Lecture notes: how a nanobody meets a helical face of a TetR-family regulator

The target is a transcriptional regulator of the TetR family from Clostridium, and the sequence shown may be only one domain of it. TetR-family proteins are typically helical regulators that bind DNA.

Target sequence: MNKNDKRYIQTEELILKVFYDLVYEKGFDRVTVKDITKDAGISRGAFYIHYEDKYDLLSHCENTALNELKLISYDMNKLENAPSEEDFKYFFTKIICYYRDNYKLAKSLLDENRNSELQEWIKNNLGNNIFNFYCKITGKDKLPISREYLSSYLYYAHLGIISEWFNCGMKEPPEKIAEIITKLSFNGVFNL

The binder is a nanobody of 125 residues, which reaches the target through three loops, CDR1, CDR2 and CDR3. Numbering is sequential along each chain.

Starting binder sequence: QVQLQESGGGLVQAGGSLRLSCAASGRTNLLQMLGWFRKAPGKEREFVAAIDTVRSNTYYADSVKGRFAFSRDNAKNTVYLQMNSLKPEDTAVYYCVASDLLPYDSALPDEYDYWGQGTQVTVSS

Predicted structure:
């Protein structure tokens, strides 16, 4: 099947929409290919043209998210100077916009009880970004604290803010959430 | 887990050319950097070249700039190192390397999570 065919693309978009709804409604573990094909109004044969199984479909969704987050992270890391507070806010706004635009899947994939490769990558990438910025600012090649503690601190602190935002219905715009994350990261709670 | 397989090493006369290949397999979707290091007898591992997977920017050691060219075949998860105008000083075991994270400094070997087994390049005078 030609992947540039309008029918192929339209079927893929339908599968993804139905998958996001089902994952949001009942969780990935309870979703079946039969659920997807029924709700999408397609044959099982049509599904298998696109994906081998539901795990392949999930992997596709995770890779799409990974690629978007990689681009944002890369562009921030390649700034000529160390990122300012406004640079952090700008790039985190792009990340939060991505989570808002994909909230049905993001809420499920970022569930702290799920031990996924995407979650582990996000955690390690946050720590790596701060390490790279630290080296750029200080000229040193080692952190004064464990990378593992830094990575965990950053990941769970950011996840806590994003999860609260989701749970409260995403009332604030992404720029505001990014501002909160940035202020806490640069100033700590006692200097807000 | 990522596995890296090098090929294309061998014996060549000074001034000659070789093309190294490295095929990556396994969980390659996480990779942000692919590259080459080399180790000559009695020397530390030396950075040769790297390419990032995000925007395909290339990085070269000063000793190989203008002589070596890095390229990537995204469809095959394969990178190539075209080595021209080879010198006896280029004699080394060449290692394909990869990292899940964007290195602070692409020239630091500790920044790379995955290492191939190496391929010998010998440049005779």
């Amino acid at each position: 099947m030609n992947k540039n065919d309008k029918r192929y693309i339209q079927t893929e978009e339908l599968i993804l929409k139905v998958f996001y709804d089902l994952v949001y409604e009942k969780g990935f573990d309870r979703v079946t290919v039969k659920d997807i094909t029924k709700d999408a109004g397609i044959s099982r044969g049509a599904f298998y043209i696109h994906y081998e199984d539901k795990y392949d479909l999930l992997s596709h969704c995770e890779n799409t998210a990974l690629n978007e987050l990689k681009l944002i992270s890369y562009d921030m890391n390649k700034l000529e100077n160390a990122p300012s507070e406004e640079d952090f806010k700008y790039f985190f706004t792009k990340i939060i916009c991505y989570y808002r635009d994909n909230y049905k899947l993001a809420k499920s994939l970022l569930d702290e009880n799920r031990n996924s490769e995407l979650q582990e990558w996000i955690k390690n990438n946050l720590g790596n970004n701060i390490f790279n910025f630290y080296c750029k600012i200080t000229g040193k090649d080692k952190l004064p604290i464990s990378r593992e503690y830094l990575s965990s601190y950053l990941y769970y602190a950011h996840l806590g803010i994003i999860s609260e935002w989701f749970n409260c219905g995403m009332k604030e715009p992404p720029e505001k959430i990014a501002e909160i994350i940035t202020k806490l990261s640069f100033n700590g709670v006692f200097n807000l | 887990q990522v596995q890296l397989q090098e090929s294309g090493g061998g014996l060549v006369q000074a001034g000659g050319s070789l093309r190294l290949s490295c095929a990556a397999s396994g969980r390659t979707n996480l990779l942000q950097m692919l590259g080459w290091f080399r180790k000559a007898p009695g020397k530390e591992r030396e950075f040769v070249a790297a390419i990032d997977t995000v925007r395909s920017n290339t990085y070269y050691a000063d000793s190989v700039k203008g002589r070596f060219a890095f390229s990537r075949d995204n469809a095959k998860n394969t990178v190539y190192l075209q080595m021209n105008s080879l010198k006896p000083e280029d004699t080394a075991v060449y290692y394909c390397v990869a990292s899940d994270l964007l290195p602070y400094d692409s020239a630091l070997p500790d920044e790379y999570d995955y290492w191939g087994q190496g391929t010998q390049v010998t440049v005779s005078s």

The site lies on target helices. One stretch runs from Asn63 to Lys78 and offers Leu66, Lys70, Leu71, Tyr74 and Asp75. Another runs from Glu117 to Cys135 and offers Trp121 and several asparagines. Arg147 lies further along the chain. The surface therefore mixes greasy patches, polar amides and charges of both signs.

In the starting model, CDR1 lies near Glu117, Leu66 and Lys70, CDR2 gathers around Tyr74, and CDR3 covers the asparagines and Cys135. Nothing here is measured: the structures are computed, and each effect is judged by comparing how a structure prediction model scores the interfaces. Each trial alters the incumbent, the best design so far.

Trial 1. The substitution is L101Y, in CDR3. Leu101 of the binder packs against target Asn124, Asn125 and Asn128. As modelled, L101Y renders the binder less sticky toward the target, so the incumbent stays. Tyr101 has no confidently modelled position, and the contacts do not explain the loss, since tyrosine can also pack against amides.

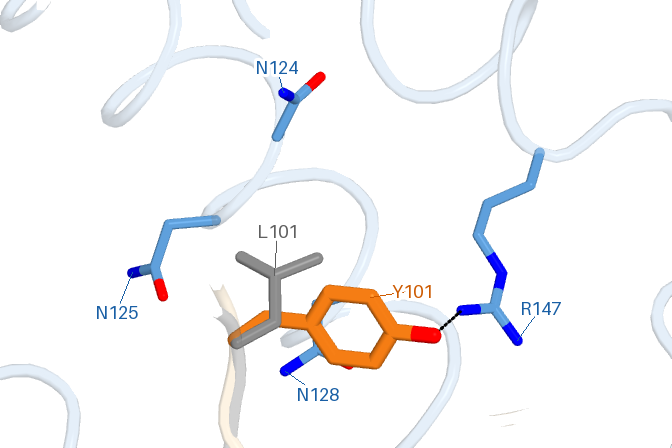
L101Y in close-up, old side chain gray and new one orange, with target Asn124, Asn125, Asn128 and Arg147 in blue. In every panel, a dashed line is a polar contact in that particular model; the description keeps to bonds found in a majority of the models.

Trial 2. The substitution is Q32N, in CDR1. Gln32 makes only marginal contact with target Lys70, Trp121 and Asn125. If Q32N is made, binding to the target is likely to be poorer, and the incumbent is kept. The placement of Asn32 is uncertain. Asparagine is shorter than glutamine, so it may simply reach less of the surface.

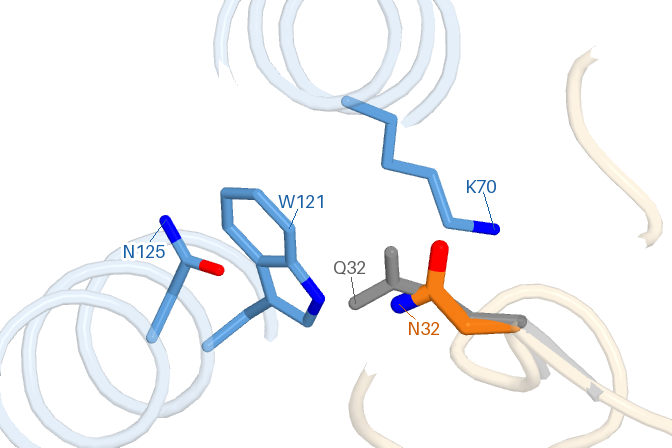
Q32N in close-up, with target Lys70, Trp121 and Asn125.

Trial 3. The substitution is R55G, in CDR2. Arg55 packs on target Tyr74 and forms a salt bridge with Asp75. Effect on predicted affinity, R55G: strongly detrimental. The incumbent is unchanged. The model gives no reliable pose for Gly55, but glycine has no side chain to replace either contact, which probably accounts for much of the loss.

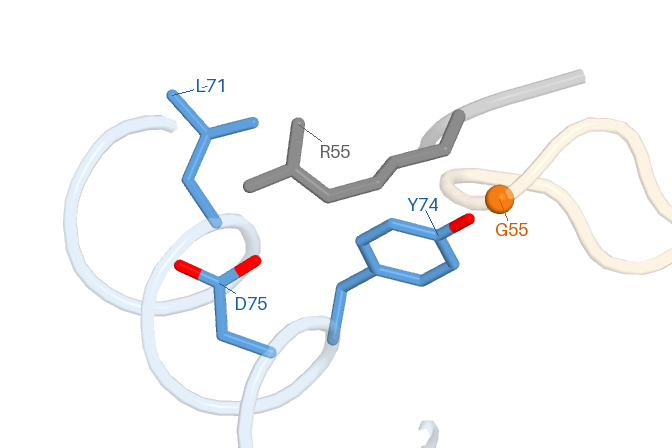
R55G in close-up, with target Leu71, Tyr74 and Asp75.

Trial 4. Two substitutions come together: R27A in CDR1 and N57F in CDR2. Arg27 packs on target Glu117 and pairs with its charge, while Asn57 hydrogen-bonds to Tyr74. In the prediction, the pair renders the binder far less sticky toward the target, and neither change is carried forward. No trustworthy pose emerges. Alanine cannot pair with Glu117 and phenylalanine's side chain cannot hydrogen-bond as asparagine's does, but the shares of blame cannot be separated.

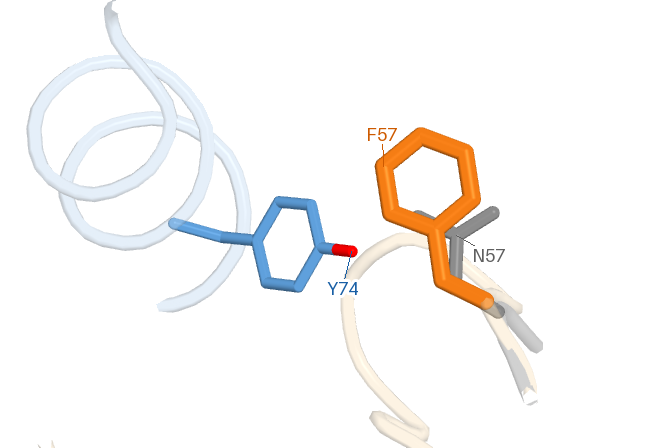
N57F laid onto the earlier design's pose, with target Tyr74.

Trial 5. Two CDR3 substitutions are made, D100N and Y104N. Asp100 only grazes target Trp121, whereas Tyr104 packs on Asn132 and Cys135. If both are made, predicted binding is likely to be poorer, and the incumbent remains. The new side chains are not placed with confidence. The loss of an aromatic ring at 104 is a plausible cause, though the trial does not isolate it.

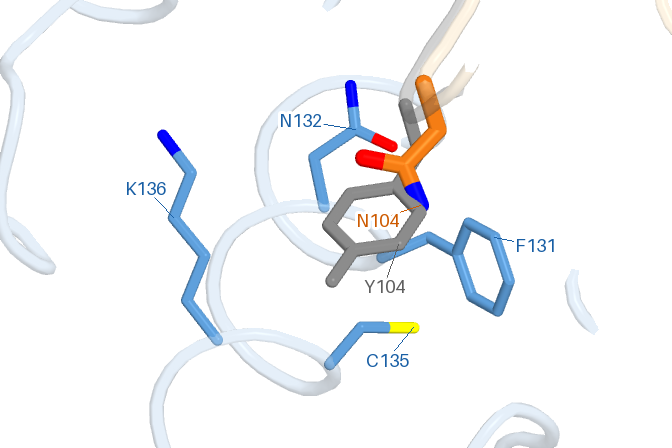
Y104N in close-up, with target Phe131, Asn132, Cys135 and Lys136.

Trial 6. The substitution is Q32M, returning to the CDR1 position where glutamine has only marginal contact with Lys70, Trp121 and Asn125. Effect on predicted affinity, Q32M: beneficial. Met32 joins the incumbent. It packs firmly on Lys70 and Trp121. The backbones of Leu30 and Asp100 gain hydrogen bonds to Trp121, and that of Asp100 gains another to Asn125, while Leu102 loses its backbone bond to Asn132. A likely reason is that a long nonpolar side chain suits Trp121 better than an amide.

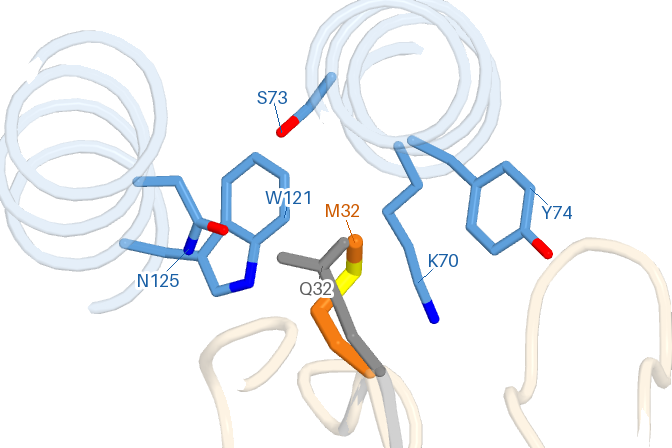
Q32M in close-up, with target Lys70, Ser73, Tyr74, Trp121 and Asn125.

Trial 7. The substitutions are R55E in CDR2 and D100E in CDR3. Arg55 packs on Tyr74 and pairs with Asp75; Asp100 bonds through its backbone to Trp121 and Asn125. The model suggests that the pair renders the binder less sticky toward the target, so the incumbent holds. Glu55 still packs on Tyr74 and finds Lys78 as a salt-bridge partner, but now sits near the like charge of Asp75. Val54 also loses its packing on Lys70 and Leu71. Glu100 keeps both backbone bonds. Charge repulsion at 55 may contribute, although the changes are not separated.

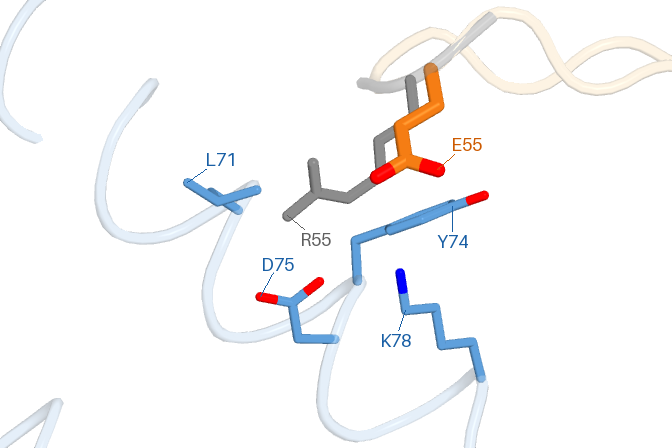
R55E in close-up, with target Leu71, Tyr74, Asp75 and Lys78.

Trial 8. The substitution is D52S, in CDR2. Asp52 hydrogen-bonds to target Tyr74 and packs on it. If D52S is made, binding is likely, by prediction, to be much poorer; the incumbent is retained. Ser52 is not confidently placed. Serine can also hydrogen-bond, so a small polar group alone does not seem to be enough here.

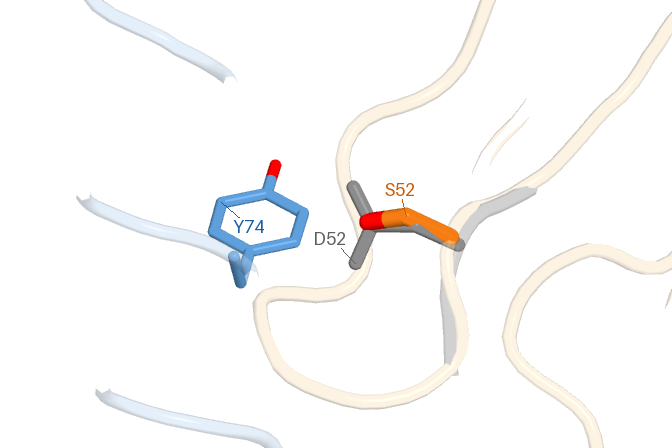
D52S laid onto the earlier design's pose, with target Tyr74.

Trial 9. The substitution is D52R, at the same position and against the same contacts with Tyr74. Effect on predicted affinity, D52R: strongly detrimental. Asp52 stays. Arg52 has no dependable pose. Arginine is much larger and reverses the charge, on a surface that already carries Lys70 and Lys78, which may be why it is poorly tolerated.

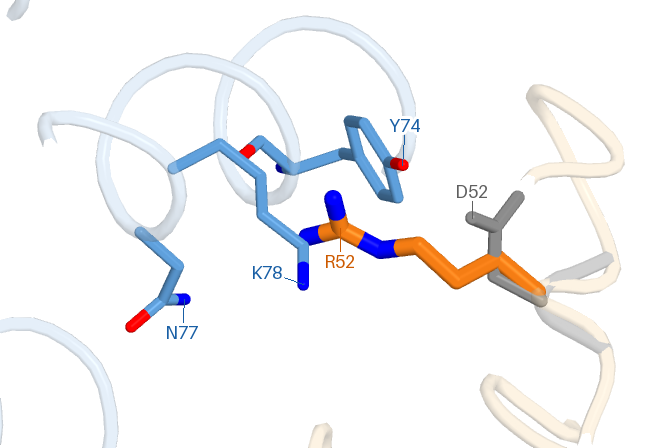
D52R laid onto the earlier design's pose, with target Tyr74, Asn77 and Lys78.

Trial 10. Two neighbors in CDR1 change, L30D and L31R. Leu30 packs on target Leu66 and Trp121 and has a backbone hydrogen bond to Trp121; Leu31 has a backbone hydrogen bond to Lys70. As computed, the pair renders the binder far less sticky toward the target, and the incumbent keeps both leucines. The new loop is not confidently positioned. Aspartate is a poor match for the nonpolar surface of Leu66 and Trp121, a likely part of the problem.

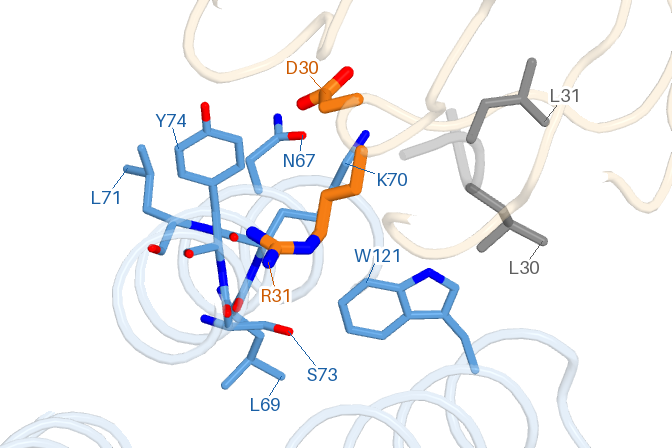
L30D and L31R laid onto the earlier design's pose, with target Asn67, Leu69, Lys70, Leu71, Ser73, Tyr74 and Trp121.

Trial 11. The CDR3 substitutions are L101E and Y104A. Leu101 packs on Asn124, Asn125 and Asn128, and Tyr104 on Asn132 and Cys135. If both are made, predicted binding is likely to be much poorer, and neither is adopted. No firm pose results. One change adds a charge where a nonpolar side chain packed and the other removes a ring; either could hurt, and the trial cannot say which matters more.

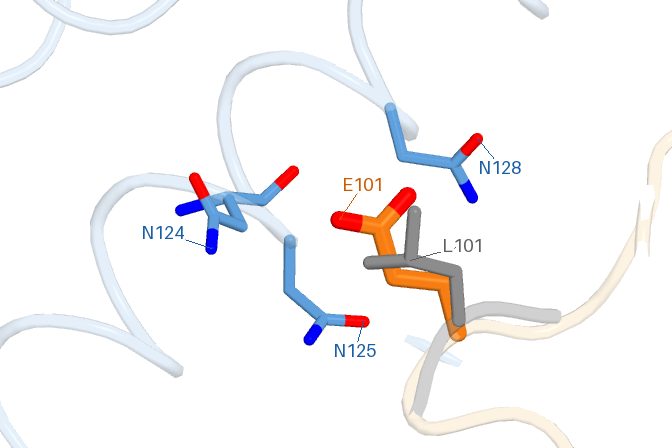
L101E laid onto the earlier design's pose, with target Asn124, Asn125 and Asn128.

Trial 12. The CDR2 substitutions are D52L and R55E. Asp52 bonds to and packs on Tyr74; Arg55 packs on Tyr74 and pairs with Asp75. Effect on predicted affinity, D52L with R55E: strongly detrimental. The incumbent is untouched. Leu52 still packs on Tyr74 but its side chain cannot hydrogen-bond, while Glu55 packs on Leu71 and faces the like charge of Asp75. Leu30 loses Leu66, and Tyr59 loses its hydrogen bond to Lys78. Lost polar and charge pairing fits the result.

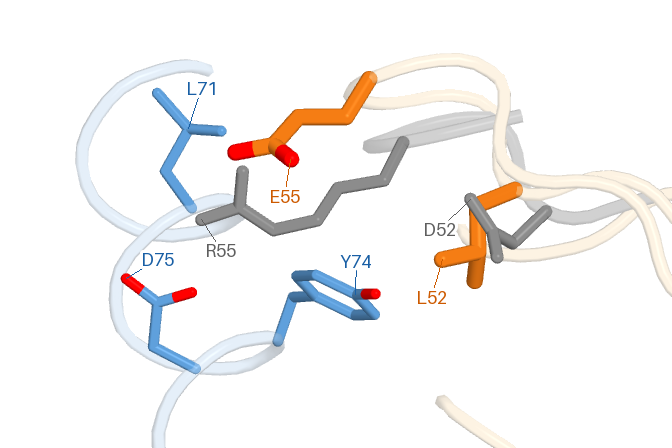
D52L and R55E in close-up, with target Leu71, Tyr74 and Asp75.

Trial 13. The substitution is L31N, in CDR1. Leu31 touches the target through a backbone hydrogen bond to Lys70. The prediction is that L31N renders the binder far less sticky toward the target, so Leu31 remains. Asn31 has no lasting contact, the whole pose shifts, and Asp100 loses its backbone bond to Asn125. Why a side-chain change upsets a backbone contact is not evident from the contacts.

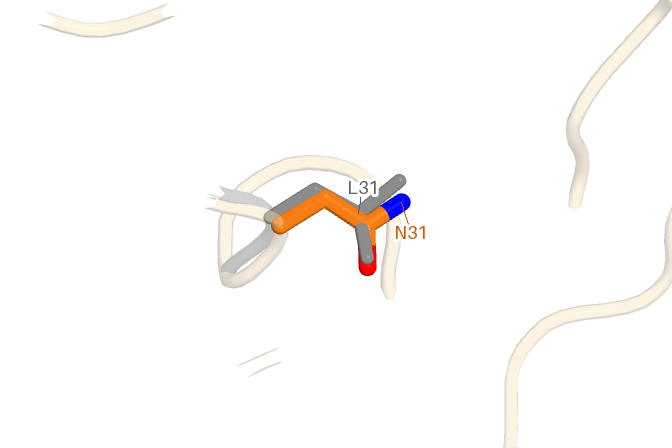
L31N, with the old binder laid onto the new pose and no target residue close enough to be drawn.

Trial 14. The substitutions are R55H in CDR2 and Y104F in CDR3. Arg55 packs on Tyr74 and pairs with Asp75; Tyr104 packs on Asn132 and Cys135. If both are made, predicted binding is likely to be poorer, and the incumbent stands. His55 keeps Tyr74 but not the salt bridge. Phe104 keeps its packing and adds Lys136, and Tyr59 gains a hydrogen bond to Tyr74. The lost charge pair is the likelier culprit, though this remains an inference.

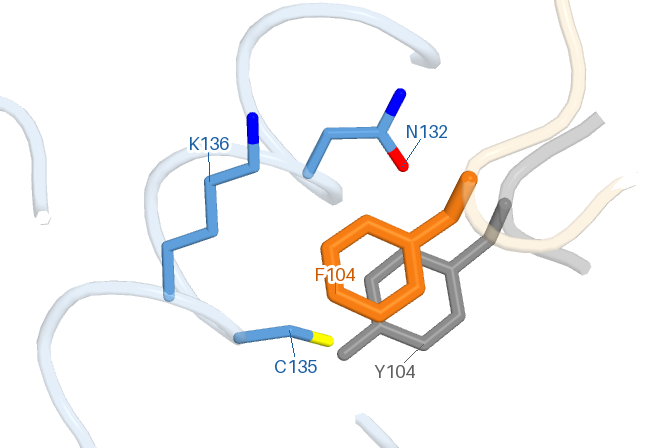
Y104F in close-up, with target Asn132, Cys135 and Lys136.

Trial 15. The substitution is L101Y again, now alongside Met32. Leu101 still packs on Asn124, Asn125 and Asn128. Effect on predicted affinity, L101Y: none expected. With no gain, Leu101 is kept. Tyr101 packs on Asn125 and Asn128 only. Elsewhere, Gln1 gains a backbone hydrogen bond to Glu117 and binder Glu111 a salt bridge with Arg147, while Val54 loses Leu71. These gains and losses may roughly cancel.

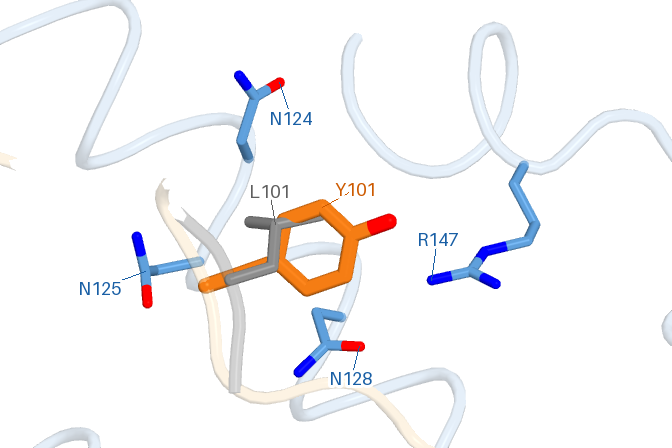
L101Y in close-up, with target Asn124, Asn125, Asn128 and Arg147.

Trial 16. The substitutions are M32Q in CDR1, which restores the original residue, and D52E in CDR2. Met32 packs on Lys70 and Trp121; Asp52 bonds to and packs on Tyr74. In the model, the pair renders the binder far less sticky toward the target, and the incumbent keeps Met32 and Asp52. Neither new side chain is confidently placed. Glutamate keeps the charge but is longer, so size may matter at 52, yet the loss of Met32 clouds the reading.

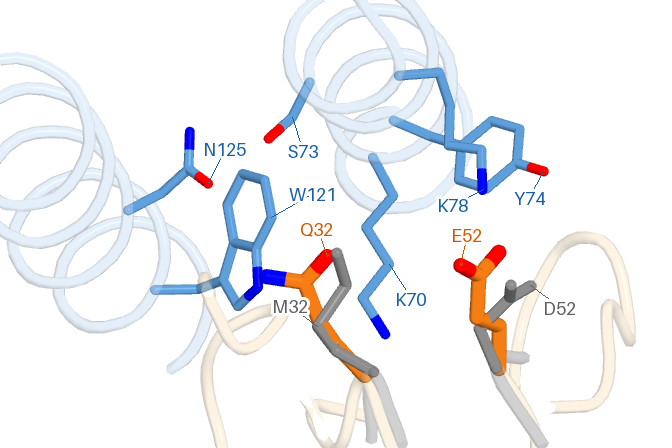
M32Q and D52E in close-up, with target Lys70, Ser73, Tyr74, Lys78, Trp121 and Asn125.

Trial 17. The CDR3 substitutions are Y104F and E111Q. Tyr104 packs on Asn132 and Cys135, while Glu111 has no steady contact. If both are made, binding to the target is likely, by prediction, to be better, and both enter the incumbent. Phe104 also packs on Lys136, and Gln111 grazes Phe131. Leu102 regains its backbone bond to Asn132, whereas Leu30 loses its backbone bond to Trp121 and Asp100 its one to Asn125. The wider ring packing may help, but the credit cannot be divided.

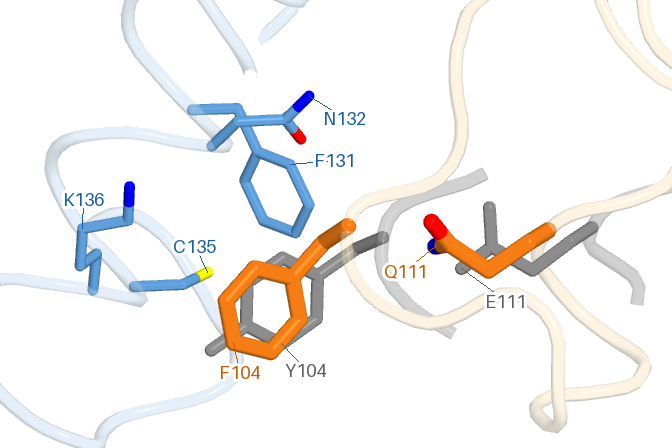
Y104F and E111Q in close-up, with target Phe131, Asn132, Cys135 and Lys136.

Trial 18. The CDR1 substitutions are R27S and L30F. Arg27 packs on and pairs with Glu117; Leu30 packs on Leu66 and Trp121. Effect on predicted affinity, R27S with L30F: beneficial. Both are carried forward. Ser27 trades the salt bridge for a hydrogen bond to Glu117, and Phe30 packs on Leu66, Trp121, Glu117 and Leu118. The larger aromatic surface probably helps, though the two changes are not tested apart.

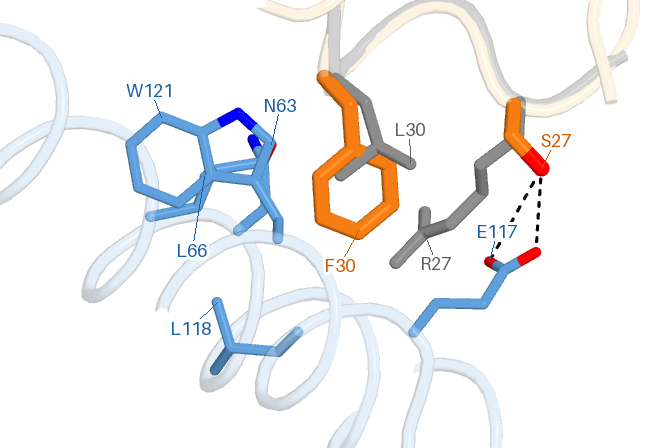
R27S and L30F in close-up, with target Asn63, Leu66, Glu117, Leu118 and Trp121.

The last incumbent is the overall best, and it is predicted to bind far better than the start. It carries R27S, L30F, Q32M, Y104F and E111Q.

Final binder sequence: QVQLQESGGGLVQAGGSLRLSCAASGSTNFLMMLGWFRKAPGKEREFVAAIDTVRSNTYYADSVKGRFAFSRDNAKNTVYLQMNSLKPEDTAVYYCVASDLLPFDSALPDQYDYWGQGTQVTVSS

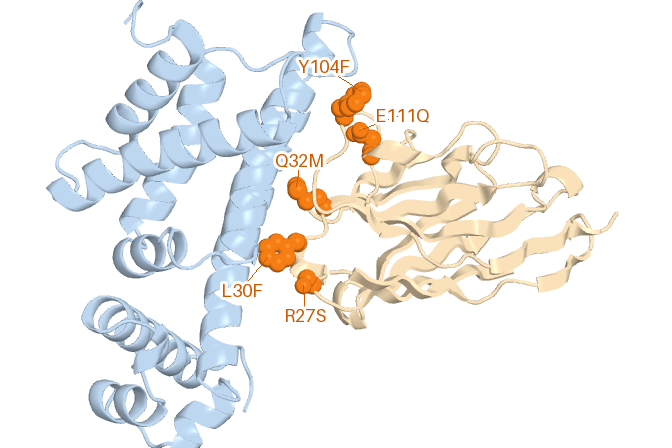
The whole final complex, target pale blue and binder pale orange, with the side chains that differ from the start as orange spheres.

What this target wants from a binder, as far as the predictions go, is a greasy CDR1, a polar and charged CDR2, and a CDR3 that packs well.

In CDR1, the predictions favor a long nonpolar side chain at 32, where methionine meets Lys70 and Trp121 and asparagine does worse than glutamine. At 30 they favor a large nonpolar side chain against Leu66 and Trp121, with phenylalanine's benefit seen only alongside R27S. Leucine at 31 is best left alone, although the contacts do not say why. At 27, a serine bonded to Glu117 appears acceptable in that same pairing.

In CDR2, aspartate at 52 is the clearest requirement: serine and arginine each fail badly in the predictions, and leucine and glutamate fare no better in combinations. Arginine at 55 suits Tyr74 and Asp75. Glycine there is strongly disfavored, and glutamate and histidine appear only in losing pairs. Asparagine at 57 bonds to Tyr74, but its replacement is never tested alone.

In CDR3, the predictions favor an aromatic ring at 104 against Asn132 and Cys135, and phenylalanine can serve. Leucine at 101 suits the asparagines; tyrosine gives no gain, and glutamate is suspect. The things to avoid are acids beside Asp75, charge against the Leu66 and Trp121 patch, and small side chains where packing carries the contact.